# Reading the interface of a minibinder for NUBPL

The target was NUBPL, an iron-sulfur cluster transfer protein, and the starting design was a helical minibinder of 65 residues. Every structure and outcome here came from a model's predictions, with nothing measured in an assay.

Target sequence: MGTWRRLLLFGGVSLRGGGAATVPPRGCRALGCGRQLLGAESEALKQRRTQIMSRGLPKQKPIEGVREVIVVASGKGGVGKSTTAVNLALALAANDSSKAVGLLDVDVYGPSIPKMMNLRGNPELSPNNLMRPLLNYGIACMSMGFLVEETAPLVWRGLMVMSAIEKLLRQVDWGQLDYLVVDMPPGTGDVQLSVSQNIPISGAVIVSTPQDIALMDAHKGAEMFRKVNVPVLGLVQNMSVFQCPKCKHKTHIFGADGARKLAQTLDLDVLGDVPLHLSIREASDMGQPVVFSQPGSDEAKAYLHIASEVVRRLKSSPE

Starting design: SAVRRLFARFWDQMQEMFAAGGSPSARRRMLDRMMQEIEEDDDLNDDEKEYLRQKLELLYHVFFQ

Predicted starting complex, target first:
């Protein structure tokens, strides 16, 4: 089951393709309802449809001051994508103190990154009307979660989701970053396409568990990126290894090499394995992600290794 | 809380304005009304008023600018 909400796909695609027939104005009243066909649109709706259609055209514009954009994606929810994005950003900075790293959260479904980064408050606007990211753990961070009140049960209308994502991609004052890690919504829908068409992406990291069905969904995500000329850096296999806390013996939860062989058959290189460990979740839930709070731990070392593989593959990728 | 209830109402109003494609002047009048409601609210302390004002400015920029 993909965790990409029908709302996101519905908002991005249905409004573009369907002409946003959901617009509430009383279109038939003012112009003599007997003359208008069903599906006739007001001028305001026509303008909005045109704006939506023009946003669907490919136009890539680099993010000012950002050297490399790394997207973190998954074929479905519940695979630990956002935790991986946070710890990857931290690991990139931890592995090389000369590198400036940012984190952009465009996952509208349950925005967990502000909590994981222990960030609250409102981004300020710069004199140039750019949003200033919030800072913690040495990482500049912008999130869909900063646009809402965290305790309010809110519903996003689809066009607002896409409008917000576009602003967060284009109108954040990052200053100078060597890496921007982008936490994508789960799935392979219109948000991932829109992001890939709006900014040049240096590489994609796919997060999955090692189950066969999860790997097939990860493969679909990788193929989507390949179709839009985004290099797929590789796969993070989350929750793939249990390490006994006493004897340190490692056990592959879903089989030793079977998941790696299946991934290779699907043309997915494995960047690394993240252990099934309660400390990763507990640290993230407390706003002290494990790469920051427990840098010497085996779980943090897994993220540090994955980050080093990401950097290595970025350097060897042809432009 | 008063912050939560007021924000939820402002959120709904902003979504309605966005869907309707309101004119720049209608958008500004909506924002001015919301800012006045914050200022006049007796259940908000000064920190909560400033938080909501900053949030509304951010949302106005994101959705209407």

The binder met the target through its first and third helices. On helix 1, Phe7 and Trp11 lay against the target loop carrying Val148 and Leu154, while Phe18 reached the target helix at Leu159, Met160 and Ser163. Helix 3 began its contacts with Tyr51, Gln54 and Lys55 around the target's Asn122. It continued with Leu58, Leu59, Val62 and Phe63 across a largely nonpolar surface that included the target's Met131, Leu147 and Ala164.

Each variant added mutations to the running best, initially the starting design, and was compared with it. Mutated positions always belong to the binder.

## 1. Trp11Lys + Val62Gln

Trp11 packed against the target's Val148, Leu154 and Trp156 and hydrogen-bonded to the Val155 backbone. Val62 sat among the target's Met131, Leu147, Ala164 and Lys167.

The model found this variant much less likely to bind and could not place it with confidence. Both mutations put polar groups against mostly nonpolar surfaces, where shedding water is costly, so either could have been responsible.

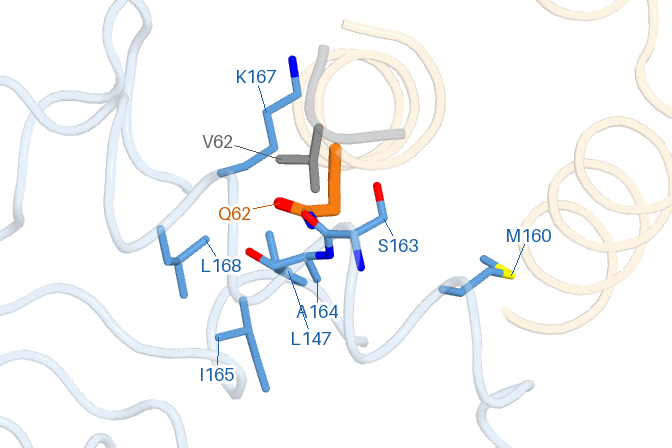
Val62Gln, laid onto the earlier pose near the target's Leu147, Ala164 and Lys167, with the old side chain gray, the new one orange and target residues blue. Only one of the repeated predictions is pictured each time, with dashes for its possible hydrogen bonds; the text follows the consensus of the predictions, so the two can differ.

## 2. Ala19Met + His61Phe

Ala19 only grazed the target's Arg157. His61 rested on the target's Leu125 and Asn129, with hydrogen bonds to Gln171 and the Asn129 backbone.

This pair was more likely to bind, by the model, and became the running best. Met19 reached the target's Arg157 and Leu159. Phe61 gave up the hydrogen bonds but packed more widely, adding the target's Met131, Lys167 and Gln171. Extra nonpolar coverage at either position plausibly outweighed those bonds and Arg4's lost contact with the target's Pro153.

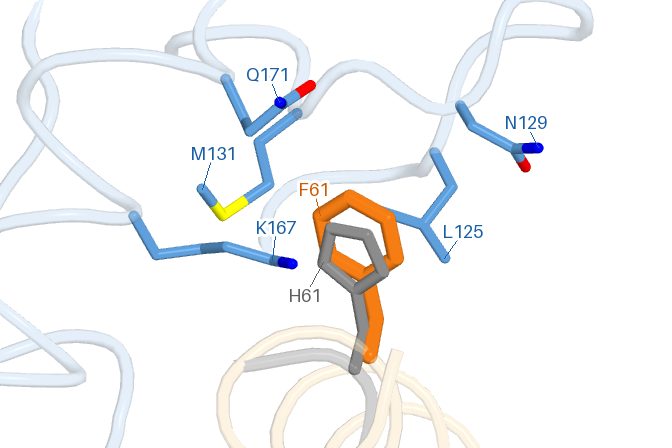
His61Phe among the target's Leu125, Asn129, Met131, Lys167 and Gln171.

## 3. Phe18His + Arg27Leu

Phe18 covered the target's Leu159, Met160 and Ser163. Arg27, on helix 2, had no lasting contact with the target.

Binding became less likely in the model. His18 still touched the target's Leu159 and Met160 and now hydrogen-bonded to Ser163, while Leu27 stayed out of the interface. A more polar ring probably suited this greasy patch less well, although Arg27Leu could have acted through the binder's fold.

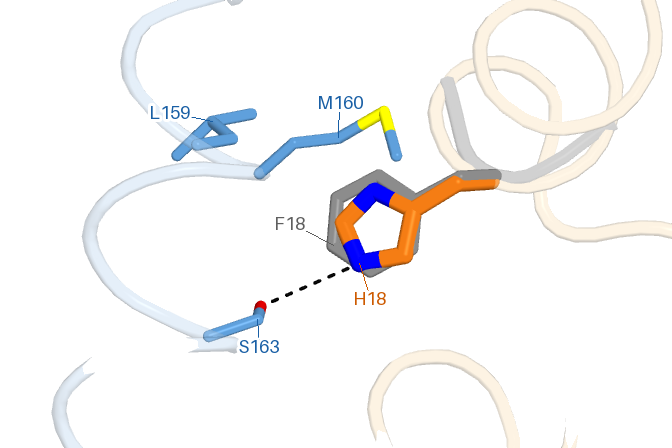
Phe18His by the target's Leu159, Met160 and Ser163, with the old binder laid onto the new pose.

## 4. Phe7Leu + Gln65Leu

Phe7 spanned the target's Val148, Glu149, Ala152 and Leu154. The terminal Gln65 hydrogen-bonded through its backbone to the target's Lys167.

The variant was predicted to be less likely to bind. Leu65 kept the backbone bond and touched the target's Gly11, but Leu7 made no consistent contact. Val3 and Tyr51 also lost their links to the target's Glu149, and Gln15 stopped packing on Arg157. Leucine may have lacked the reach and broad face needed to hold this loop.

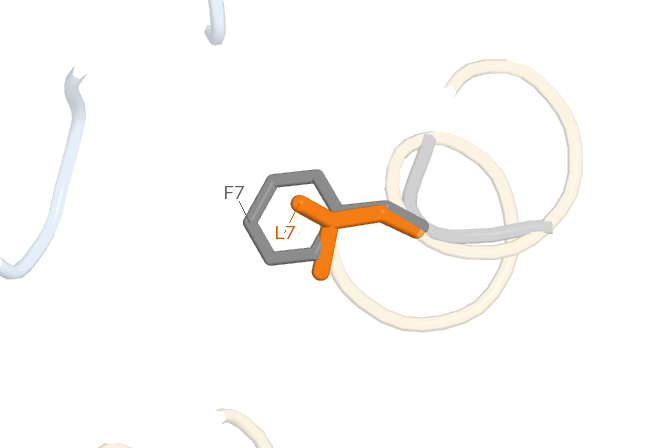
Phe7Leu, with the old binder laid onto the new pose and no target residue near enough to draw.

## 5. Tyr51Leu + Leu59Met

Tyr51 packed on the target's Asn122, bonded to it through the backbone, and also hydrogen-bonded to Glu149. Leu59 leaned on the target's Leu147.

By the model, the result was far less likely to bind. Leu51 and Met59 merely brushed their respective partners, Asn122 and Leu147, and Val62 lost the target's Met131. Leucine has no hydroxyl to offer Glu149, so losing the tyrosine's bridge between target loops is a plausible cause, though both positions loosened.

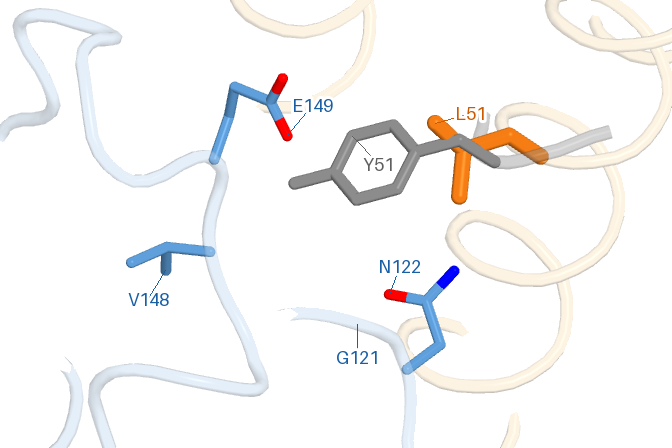
Tyr51Leu beside the target's Gly121, Asn122, Val148 and Glu149.

## 6. Phe18Tyr + Phe61Ile

Phe18 lay on the target's Leu159, Met160 and Ser163, and Phe61 stretched from the target's Leu125 and Asn129 to Met131, Lys167 and Gln171.

The model rated the pair less likely to bind. Tyr18 kept the same partners, whereas Ile61 retained only the target's Asn129. The shorter, branched isoleucine apparently could not cover the ring's footprint, though a cost from the new hydroxyl at position 18 remained possible.

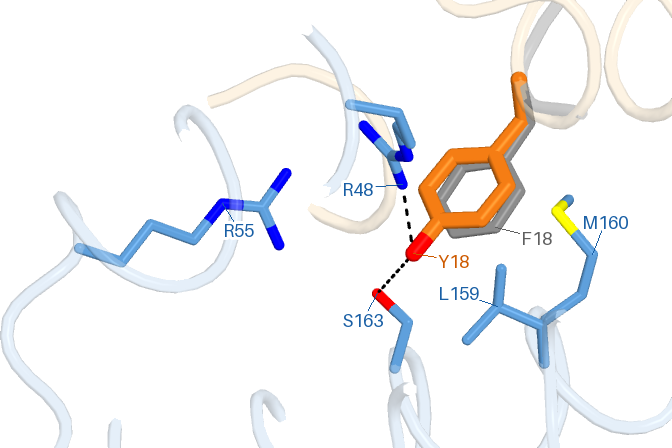
Phe18Tyr near the target's Leu159, Met160 and Ser163, with the old binder laid onto the new pose.

## 7. Arg4Ala + Gln15Ser

Arg4 touched the target's Thr151 and Ala152 and hydrogen-bonded to the Thr151 backbone. Gln15 packed on the target's Arg157 and Met160 and bonded to the Arg157 backbone.

These mutations made the design more likely to bind, by the model, and it took over as the running best. Ala4 still touched the target's Thr151 and Ala152, Ser15 kept Met160, and Ala8 gained the target's Pro153. Both hydrogen bonds disappeared. Trimming long, flexible side chains may have let helix 1 settle against the loop, but the contacts explained little more.

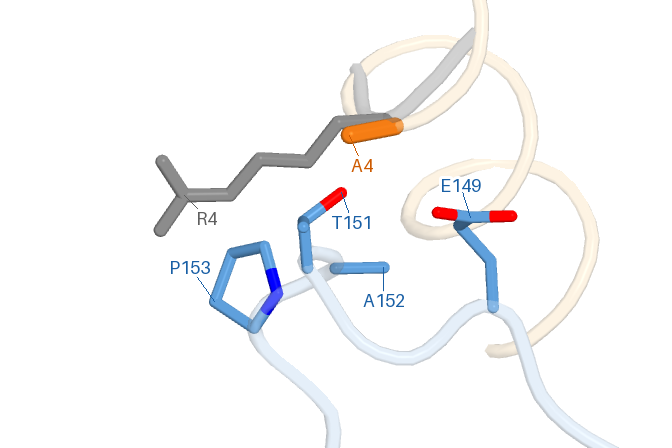
Arg4Ala next to the target's Glu149, Thr151, Ala152 and Pro153.

## 8. Ala4Gln + Lys55Leu

Ala4 sat against the target's Thr151 and Ala152. Lys55 packed on the target's Asn122 and Leu147 and hydrogen-bonded to Asn122 and the backbones of Phe146 and Val148.

Binding was much less likely in the model, which gave no reliable pose. Lysine's amino group can donate hydrogen bonds to backbone carbonyls, and leucine's side chain cannot. That seems the likelier cause, since position 4 had previously accommodated a long arginine.

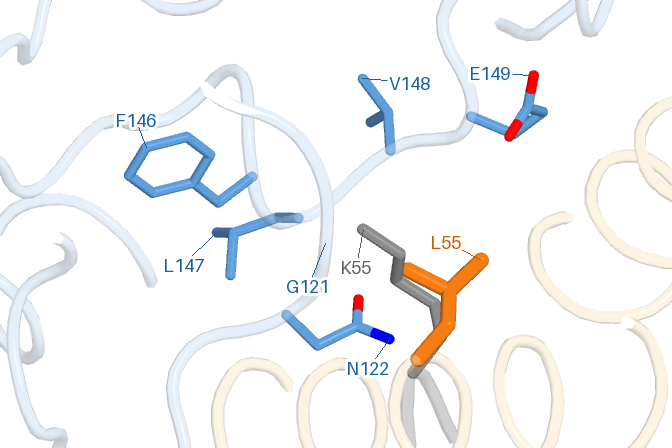
Lys55Leu, laid onto the earlier pose near the target's Asn122, Phe146 and Val148.

## 9. Lys55Asn + Phe63Tyr

Lys55 linked the target's Asn122 to the backbone around Leu147. Phe63 nestled against the target's Trp156, Met160 and Ala164.

This variant was far less likely to bind, by the model, and its placement was uncertain. Asparagine is polar but uncharged, and probably too short to reproduce lysine's bonds. Tyr63 may also have pushed a hydroxyl into a nonpolar site.

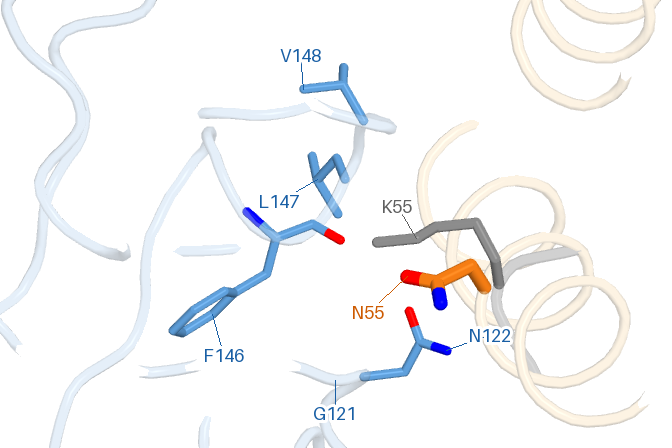
Lys55Asn, laid onto the earlier pose near the target's Asn122, Phe146 and Val148.

## 10. Phe7Leu + Phe61Ile

Phe7 covered the target loop from Val148 to Leu154, while Phe61 occupied the patch bounded by the target's Leu125, Met131 and Gln171.

The model judged the combination less likely to bind. Leu7 touched only the target's Glu149, which Val3 no longer reached, and Ile61 held only Leu125 and Asn129. As in variants 4 and 6, aliphatic side chains covered less than the rings, suggesting that shape mattered beyond hydrophobicity.

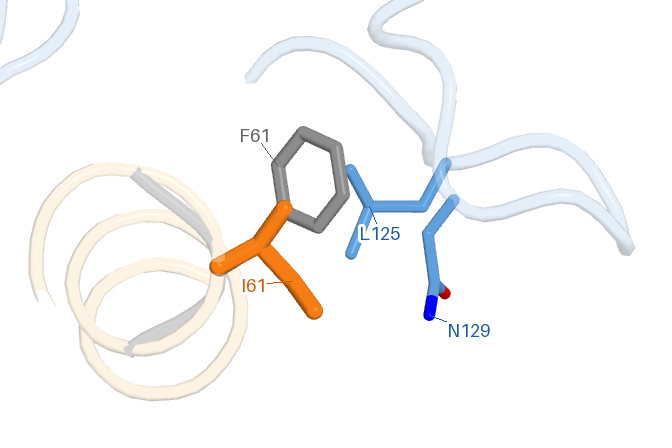
Phe61Ile by the target's Leu125 and Asn129, with the old binder laid onto the new pose.

## 11. Ser15Glu + Leu59Asn

Ser15 touched the target's Met160, and Leu59 packed on the target's Leu147.

The variant was about as likely to bind, by the model, and the running best stood. Glu15 kept Met160 and formed a salt bridge with the target's Arg157. Asn59 kept Leu147 and hydrogen-bonded to its backbone. Lys55 and Leu58 gained the target's Val148 and Phe146, respectively, while Phe7 lost Ala152. The new polar bonds may only have repaid the cost of displacing water, or the mutations may have offset each other.

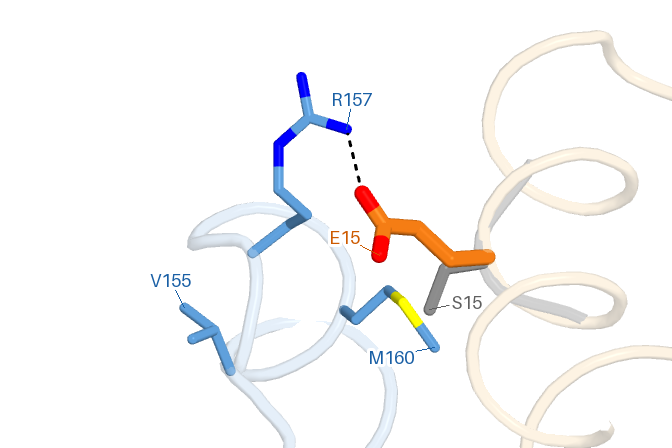
Ser15Glu beside the target's Val155, Arg157 and Met160.

## 12. Ser1Glu + Ala8Ser

Ser1 scarcely reached the target's Thr151, and Ala8 rested on the target's Pro153.

The predicted likelihood of binding was essentially unchanged, so neither mutation was kept. Glu1 had no stable partner, while Ser8 kept Pro153 and added a hydrogen bond to its backbone. An exposed terminus and a swap between small residues probably disturbed little.

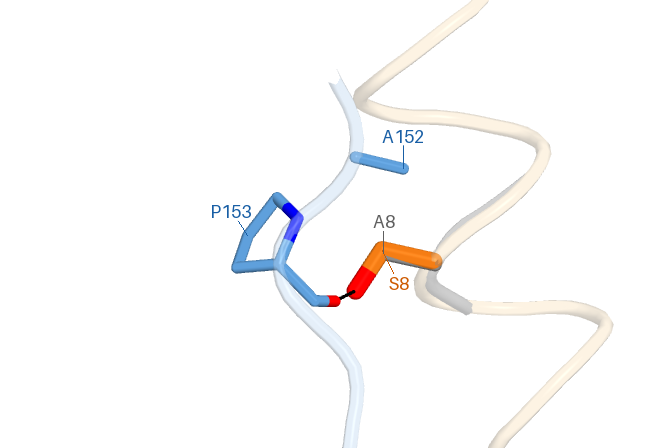
Ala8Ser by the target's Ala152 and Pro153, with the old binder laid onto the new pose.

## 13. Lys55Tyr + Leu58Ile

Lys55 bonded to the target's Asn122, Phe146 and Val148. Leu58 fitted among the target's Pro123, Met131 and Leu147.

The pair was much less likely to bind, according to the model. Tyr55 packed on the target's Asn122 and Leu147 through Glu149, but kept only the hydrogen bond to Val148. Ile58 exchanged the target's Met131 and Leu147 for Leu125. Tyr51 lost the target's Asn122 and Glu149, while Phe18 picked up the target's Ile52. A bulky ring and altered branching plausibly disrupted the polar cluster and its neighboring packing.

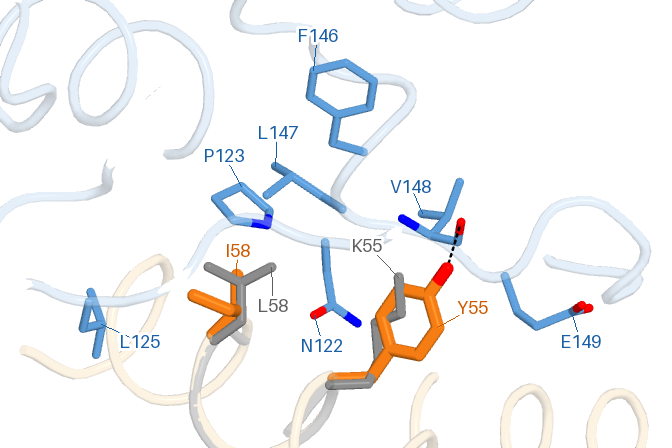
Lys55Tyr + Leu58Ile near the target's Asn122, Pro123, Leu147 and Val148, with the old binder laid onto the new pose.

## 14. Leu59His + Val62Ala

Leu59 and Val62 both touched the target's Leu147, and Val62 also met Met131, Ala164 and Lys167.

The model made binding far less likely. His59 packed on the target's Leu147 and bonded to its backbone. Ala62 lost valine's packing and made only a backbone hydrogen bond to the target's Ser163, and Phe7 lost Ala152. Because Asn59 had made similar contacts to His59 without an overall penalty, an underfilled pocket at position 62 is the stronger suspect.

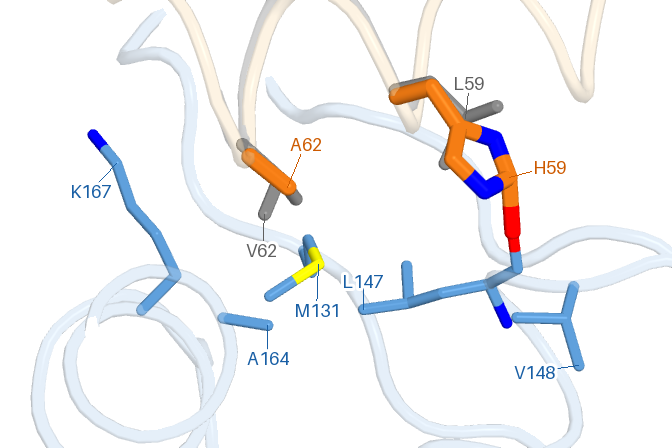
Leu59His + Val62Ala among the target's Met131, Leu147, Ala164 and Lys167.

## 15. Phe7Ala + Leu58Phe

Phe7 lay across the target's Val148, Glu149, Ala152 and Leu154. Leu58 contacted the target's Pro123, Met131 and Leu147.

This design was less likely to bind, by the model. Phe58 kept leucine's partners and added the target's Phe146, but Ala7 retained only Glu149. Ala4, Ala8 and Tyr51 lost packing on the target's Ala152, Pro153 and Asn122, respectively. Removing the ring at position 7 probably loosened helix 1 again, leaving the effect of Phe58 itself unclear.

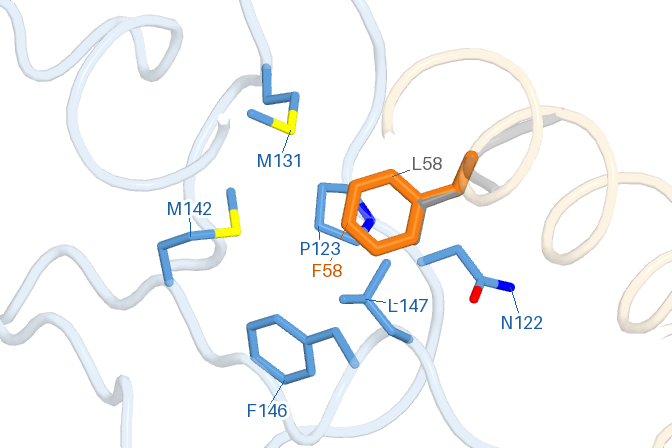
Leu58Phe near the target's Pro123, Met131, Phe146 and Leu147, with the old binder laid onto the new pose.

## 16. Leu58Ala + Val62Tyr

Leu58 and Val62, a helical turn apart, shared the target's Met131 and Leu147.

The variant was much less likely to bind in the model, and no trustworthy pose emerged. Alanine presumably left a gap, while tyrosine may have overfilled valine's site. Adding bulk at one position need not compensate for removing it nearby.

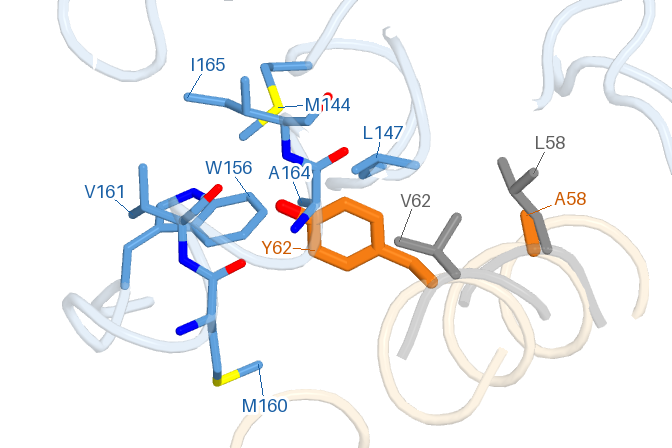
Leu58Ala + Val62Tyr, laid onto the earlier pose near the target's Leu147, Trp156, Met160 and Ala164.

## The final design

The best design was variant 7, which carried Arg4Ala + Gln15Ser + Ala19Met + His61Phe. By the model, it was far more likely to bind than the starting design, and its interface was predicted with confidence.

Final design: SAVARLFARFWDQMSEMFMAGGSPSARRRMLDRMMQEIEEDDDLNDDEKEYLRQKLELLYFVFFQ

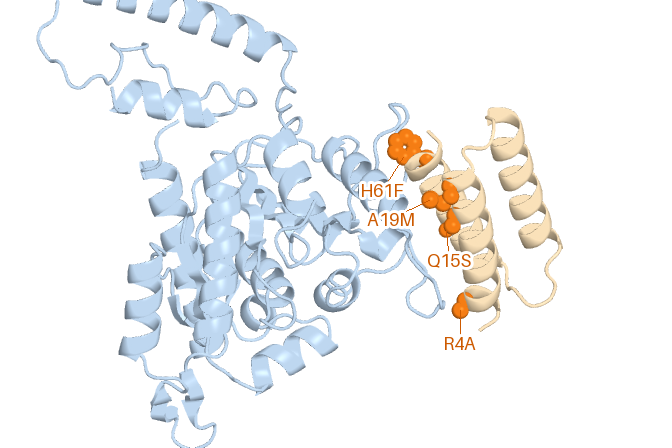
The final complex, with the target pale blue, the binder pale orange and the side chains that differ from the start as orange spheres.

## What this target wants from a binder

Because mutations came in pairs, each preference is an inference. On helix 1, the predictions favor aromatic rings at Phe7 and Trp11 against the target's Val148 and Leu154, with nonpolar Phe18 and Met19 over the target's Leu159. Small residues suited positions 4 and 8. Position 15 accepted serine or, alongside Asn59, glutamate.

On helix 3, they favor Tyr51 and Lys55 as polar anchors to the target's Asn122 and the stretch from Phe146 to Glu149. Leu58 and Val62 should fit closely over the target's Met131 and Leu147, flanked by a broad Phe61 near Leu125 and by Phe63 against Trp156 and Met160.

The predictions argue against replacing Lys55, resizing Val62, shrinking the aromatic rings or putting polar groups on the nonpolar patches. A new hydrogen bond or salt bridge did not by itself signal better predicted binding, so it should not come at the expense of close packing.